Researcher: The target is molybdopterin converting factor from Acidiplasma: MKINVRYFASIRDITGRDEECIEINSDDINELKTILFKKYPELLDRRQIFFAVNEEYYNGQRLKDSDNIAVFPQVSGG

The starting nanobody, numbered sequentially along its chain, is: EVQLVESGGGVVQPGRSLRLSCAASGFTSEFYEDHWVRQAPGKGLEWIGNITPRGTPDYNPSLKSLVTISRDDSTNTLYLQMNSLRAEDTAIYYCARAIFGGFFGLGGGDADSWGKGTLVTVSS

Modeller: All structures and binding effects here are computed predictions, not measurements.

Researcher: In the binder, Phe31 of CDR1 rests against target Thr34, Phe37, Lys38 and Leu44, while Phe103 of CDR3 has no stable partner. In which direction does F31V/F103W push binding?

Modeller: Downward, by prediction, so the starting design stays. The mutant cannot be placed reliably on the target. Valine may be too small for that helical patch, though Trp103 could also be responsible.

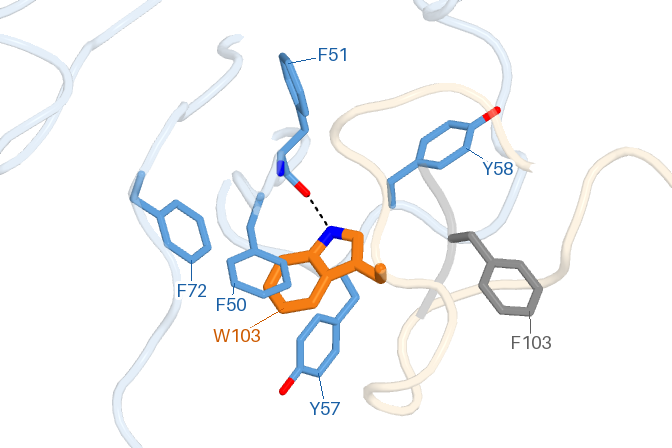
F103W near target Phe50, Tyr57 and Tyr58, with the old side chain gray, the new one orange and target residues blue. Dashes in these pictures mark polar contacts in a single prediction; the discussion ignores those that don't recur across predictions.

Researcher: Binder Thr52 in CDR2 touches target Arg47, and Asp110 in CDR3 touches target Tyr58. True or false: with T52W/D110F, the binder no longer binds as well as the starting design.

Modeller: True, it is predicted to bind far less well. No dependable binding arrangement emerges. One or both larger side chains may crowd the interface.

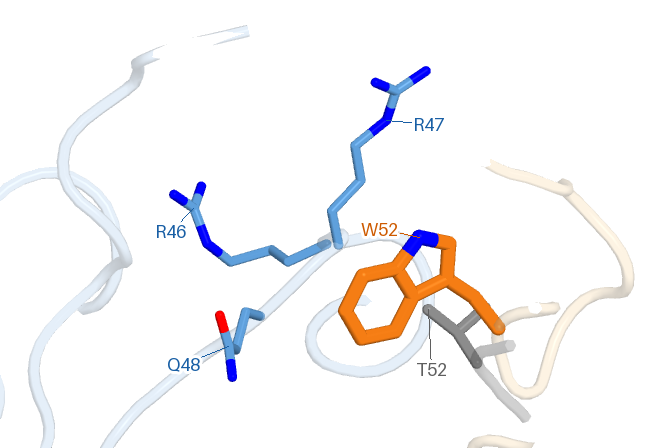
T52W beside target Arg46, Arg47 and Gln48.

Researcher: Binder Pro57 in CDR2 only grazes target Arg47, and binder Phe103 has no lasting contact. Does P57I/F103N give better affinity than the starting design has?

Modeller: Yes, better predicted affinity, making this the best design so far. Ile57 still grazes Arg47, and Asn103 brushes target Tyr57 and Tyr58. Binder Ile99 gains target Phe37, while binder Thr52 loses its packing on Arg47. These small shifts don't clearly explain the gain.

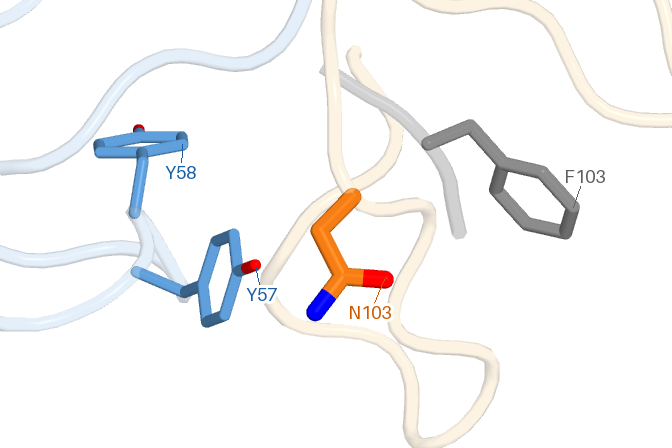
F103N beside target Tyr57 and Tyr58.

Researcher: Binder Thr56 in CDR2 lies against target Arg47, while Gly105 in CDR3 holds nothing steadily. How's binding affected by T56I/G105H?

Modeller: Positively, in the prediction, and both substitutions carry forward. Ile56 keeps Arg47, and His105 reaches target Gln48 and Phe50. Binder Leu106 and Asp110 settle against target Tyr57 and Tyr58, respectively. The broader CDR3 footprint may help, but neither substitution can be credited alone.

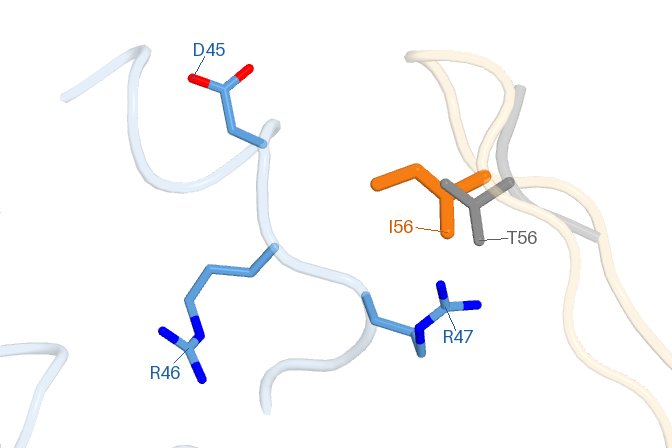
T56I beside target Asp45, Arg46 and Arg47.

Researcher: In CDR3, Phe100 nestles among target Phe37, Leu44, Arg47, Gln48 and Ile49, and Leu106 covers target Phe50 and Tyr57. In which direction does F100W/L106F push binding?

Modeller: Downward from the best design so far, as modelled. Trp100 picks up target Leu43 and Arg46 but loses Arg47, Phe106 finds no regular partner, and binder Ile99 leaves target Phe37. The larger rings probably fit these largely hydrophobic surfaces less well.

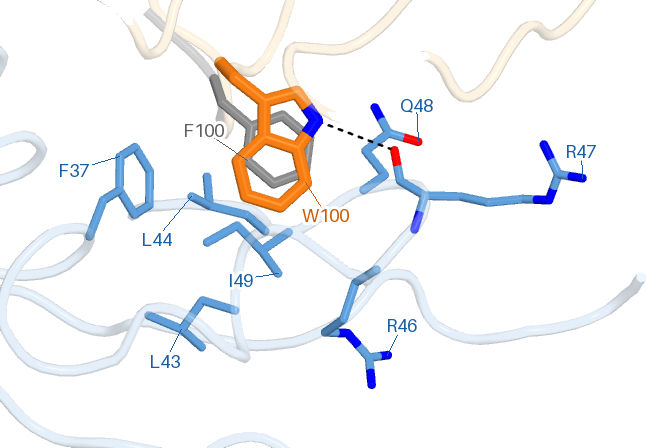
F100W among target Phe37, Leu43, Leu44, Arg46 and Ile49.

Researcher: In CDR2, Arg54 forms a salt bridge with target Asp45, touches Leu44 and hydrogen-bonds to the Pro41 backbone. Binder Ile57 makes a backbone hydrogen bond to target Arg47. True or false: R54W/I57W binds less well than the best design so far.

Modeller: True, predicted binding is far weaker. Trp57 keeps the backbone bond. Trp54 touches Leu44 and bonds to its backbone, but loses Pro41 and Asp45. Binder Ile99 and Phe100 also shed contacts. Leaving Asp45 unpartnered while adding bulk may unsettle the interface.

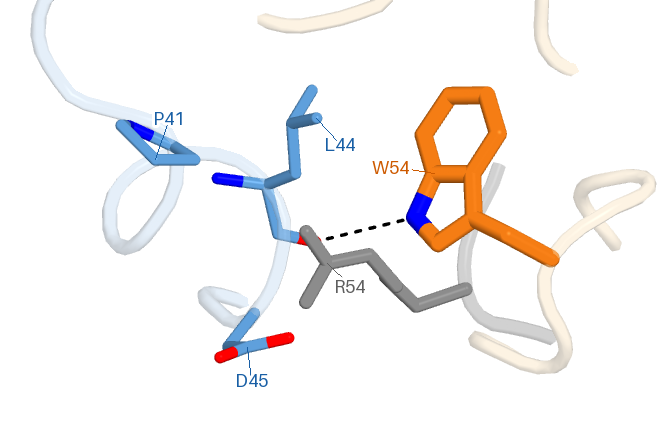
R54W beside target Pro41, Leu44 and Asp45.

Researcher: Binder Arg54 holds target Pro41, Leu44 and Asp45, and binder Leu106 meets target Phe50 and Tyr57. Does R54H/L106K give better affinity than the best design so far?

Modeller: No, computed affinity is about equal, so neither is kept. His54 hydrogen-bonds to Asp45 and the Leu44 backbone, Lys106 retains both aromatic partners, and binder His105 gains a hydrogen bond to target Gln48. A hydrogen bond can apparently replace the salt bridge, and lysine's hydrocarbon stem may stand in for leucine.

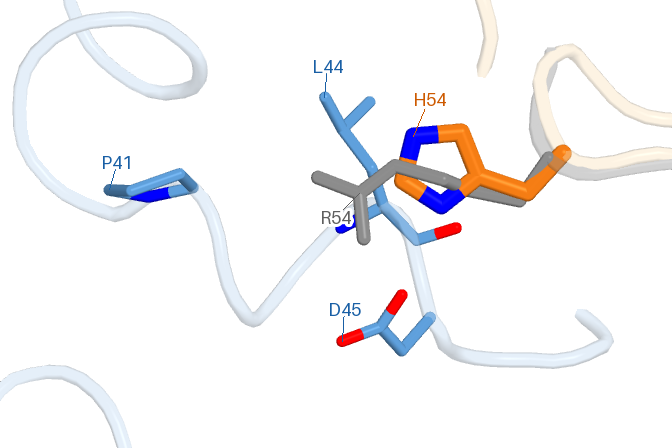
R54H beside target Pro41, Leu44 and Asp45.

Researcher: Binder Ile56 leans on target Arg47, and Ile99 in CDR3 lies along the target's helical Asn30, Lys33 and Phe37. How's binding affected by I56P/I99K?

Modeller: Very negatively, by prediction. Pro56 spreads across target Asp45, Arg46 and Arg47, but Lys99 keeps only Asn30, and binder Phe100 and Leu106 lose contacts. A positive charge near Lys33 is plausibly unfavorable, although proline could also strain CDR2.

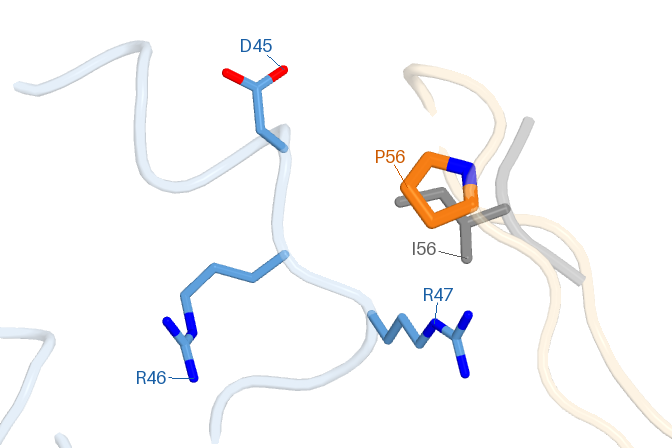
I56P beside target Asp45, Arg46 and Arg47.

Researcher: Binder Asp110 touches only target Tyr58. In which direction does D110Y push binding?

Modeller: Upward, as modelled, and this becomes the best design so far. Tyr110 lies across the target loop of Tyr58, Asn59 and Gly60, and binder His105 gains a hydrogen bond to target Gln48. The ring probably covers surface that the short aspartate cannot reach.

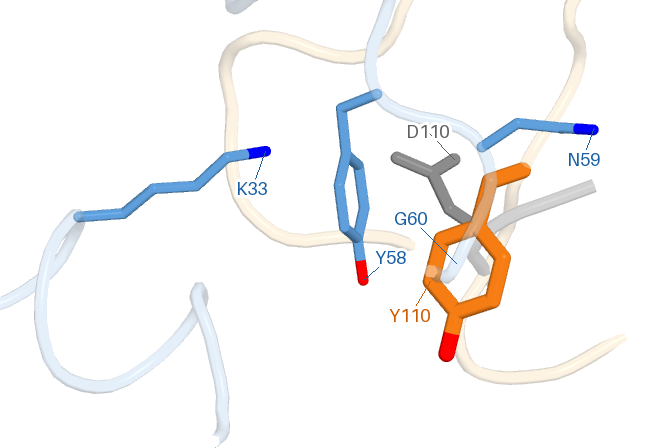
D110Y beside target Tyr58, Asn59 and Gly60.

Researcher: Binder Phe31 sits on target Thr34, Phe37, Lys38 and Leu44, and Gly101 in CDR3 makes a backbone hydrogen bond to target Lys33. True or false: F31Y/G101K weakens binding.

Modeller: True, expected binding falls far below the best design so far. The mutant's placement is too uncertain to read contacts from. Lysine may crowd or repel Lys33, but this pair doesn't separate the two effects.

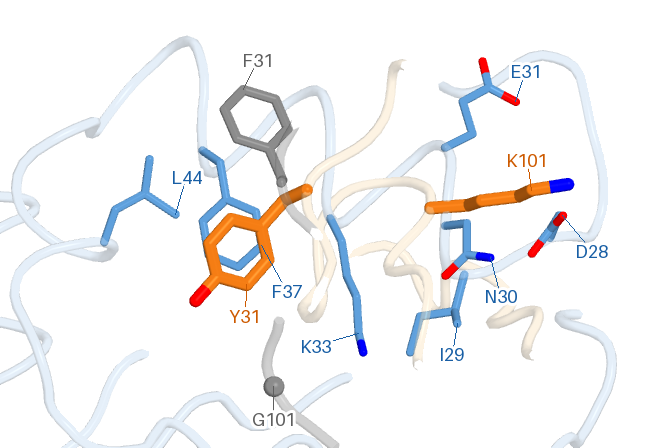
F31Y/G101K laid onto the earlier design's pose, near target Asn30, Lys33, Phe37 and Leu44.

Researcher: Binder Pro53 in CDR2 now just skims target Leu44. Does P53L give better affinity than the best design so far?

Modeller: No, poorer predicted affinity. Leu53 makes no consistent contact, although binder Asp58 gains a hydrogen bond to target Gln48 and binder Phe100 reaches target Arg46. Proline's value may lie in shaping the loop.

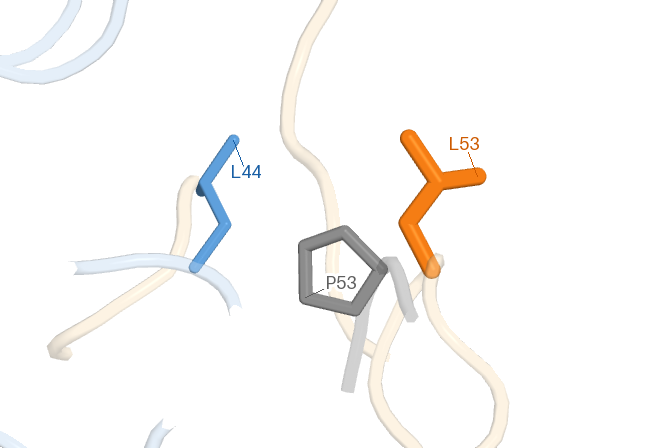
P53L near target Leu44.

Researcher: Binder Ile99 contacts target Asn30, Lys33 and Phe37, with a backbone hydrogen bond to Lys33. How's binding affected by I99D?

Modeller: Negatively, with a large predicted drop. Asp99 hydrogen-bonds to Asn30 but loses the other two. Binder Glu30 gains a salt bridge to target Lys38, yet binder Phe31 loses that lysine and Phe100 loses target Arg47 and Gln48. With lysine also faring badly, this spot seems to prefer nonpolar packing to either charge.

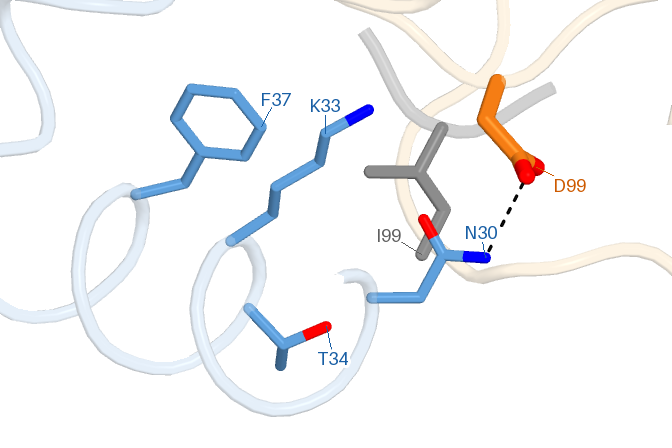
I99D beside target Asn30, Lys33 and Phe37.

Researcher: Binder Phe31 covers its helical patch, and binder Asn103 now hydrogen-bonds to the backbone of target Tyr58. In which direction does F31Y/N103F push binding?

Modeller: Nowhere much; predicted binding stays put, and neither is kept. Tyr31 retains target Thr34, Phe37, Lys38 and Leu44. Phe103 trades the hydrogen bond for packing against target Phe50, Tyr57 and Asn59, perhaps an even exchange. Tyr31 looks tolerable, which points to G101K as the earlier problem.

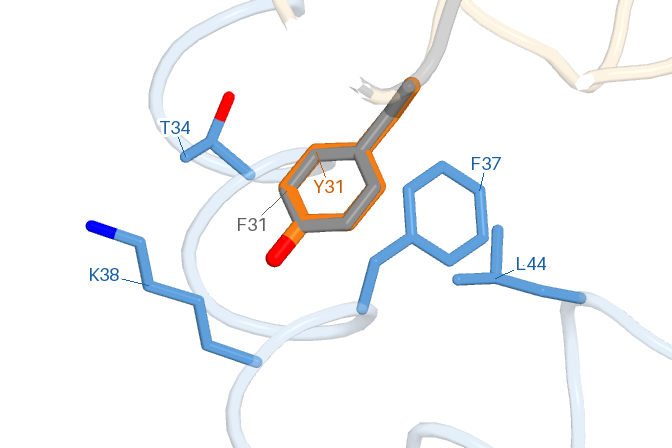
F31Y against target Thr34, Phe37, Lys38 and Leu44.

Researcher: Binder Phe100 contacts target Phe37, Leu44, Arg47, Gln48 and Ile49, and its backbone bonds to target Lys33. True or false: F100L binds less well than the best design so far.

Modeller: True, far less well in the prediction. Leu100 loses Arg47 and Gln48 while keeping the rest. Leucine seems too small to span the site, whereas tryptophan may be too large.

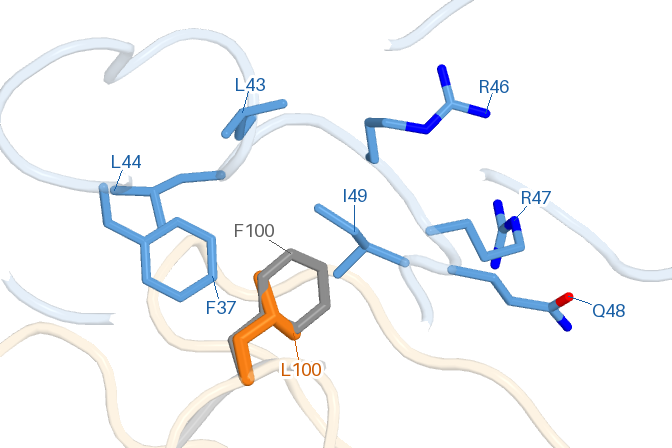
F100L among target Phe37, Leu44, Arg47, Gln48 and Ile49.

Researcher: Binder His105 rests on target Gln48 and Phe50, hydrogen-bonding to the former. Does H105L improve affinity?

Modeller: No, modelled affinity is about equal, so histidine stays. Leu105 has no persistent contact, and binder Leu106 loses target Tyr57. The contacts don't explain why this costs so little.

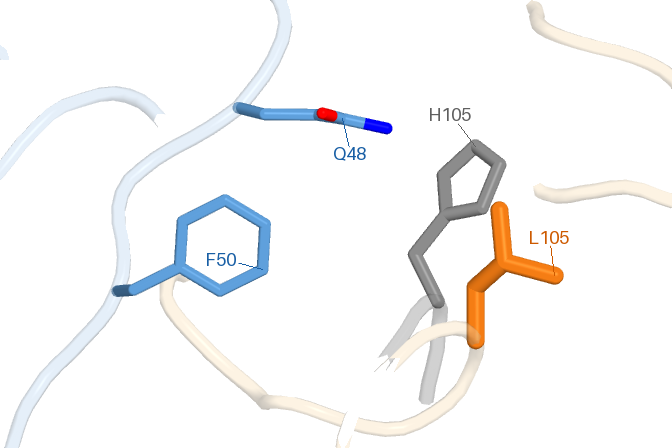
H105L near target Gln48 and Phe50.

Researcher: Binder Thr52 lightly brushes target Arg46 and Arg47, and binder Ile99 lines target Asn30, Lys33 and Phe37. How's binding affected by T52Y/I99W?

Modeller: Very negatively, as computed. Tyr52 lies against target Arg47 and Gln48 and bonds to the Arg47 backbone, but binder Ile57 loses its own bond to Arg47. Trp99 keeps only Asn30. Either ring may be too bulky for its place.

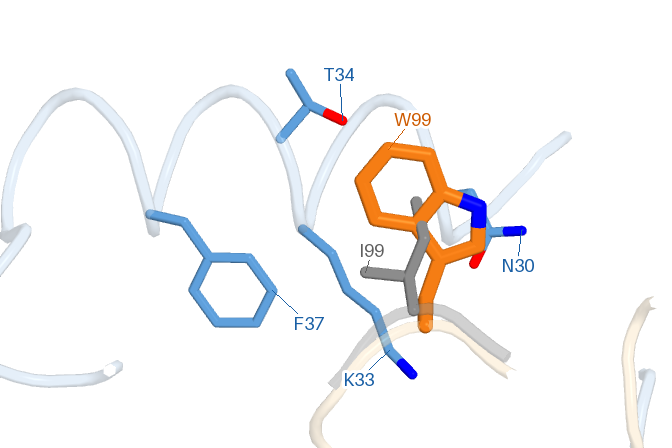
I99W beside target Asn30, Lys33 and Phe37.

Researcher: Which design is best overall?

Modeller: The one carrying T56I/P57I/F103N/G105H/D110Y, which has a confidently modelled interface and is predicted to bind far better than the start: EVQLVESGGGVVQPGRSLRLSCAASGFTSEFYEDHWVRQAPGKGLEWIGNITPRGIIDYNPSLKSLVTISRDDSTNTLYLQMNSLRAEDTAIYYCARAIFGGNFHLGGGYADSWGKGTLVTVSS

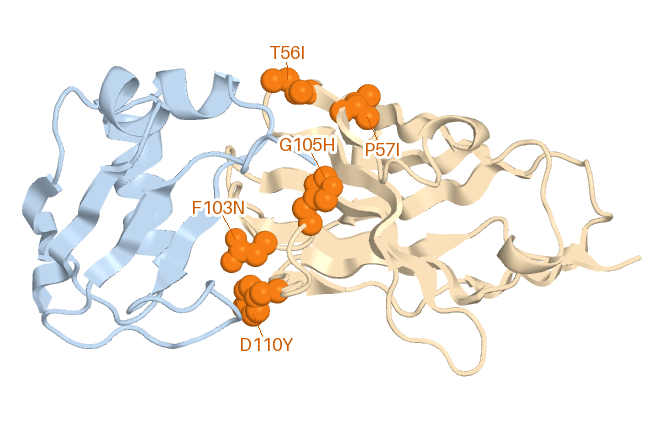
The final complex, with the target pale blue, the binder pale orange and side chains that differ from the start as orange spheres.

Researcher: What does this target want from a binder?

Modeller: The predictions favor a closely fitted hydrophobic center around target Phe37: an aromatic ring at binder position 31, isoleucine at 99 and phenylalanine at 100, followed by glycine against target Lys33. In CDR2 they favor Pro53 and a residue at 54 that can bond with target Asp45, while binder Ile56, Ile57 and Asp58 hold target Arg47 through packing, a backbone hydrogen bond and a salt bridge. Tyrosine at 110, over the target's Tyr58 loop, is the one predicted gain traced to a single substitution.

Binder positions 103, 105 and 106 look more permissive. The predictions argue against charge at 99, resizing Phe100 and leucine at 53. Less certainly, since they come paired with other substitutions, large rings at 52 and 99, tryptophan at 54 and lysine at 101 are also disfavored.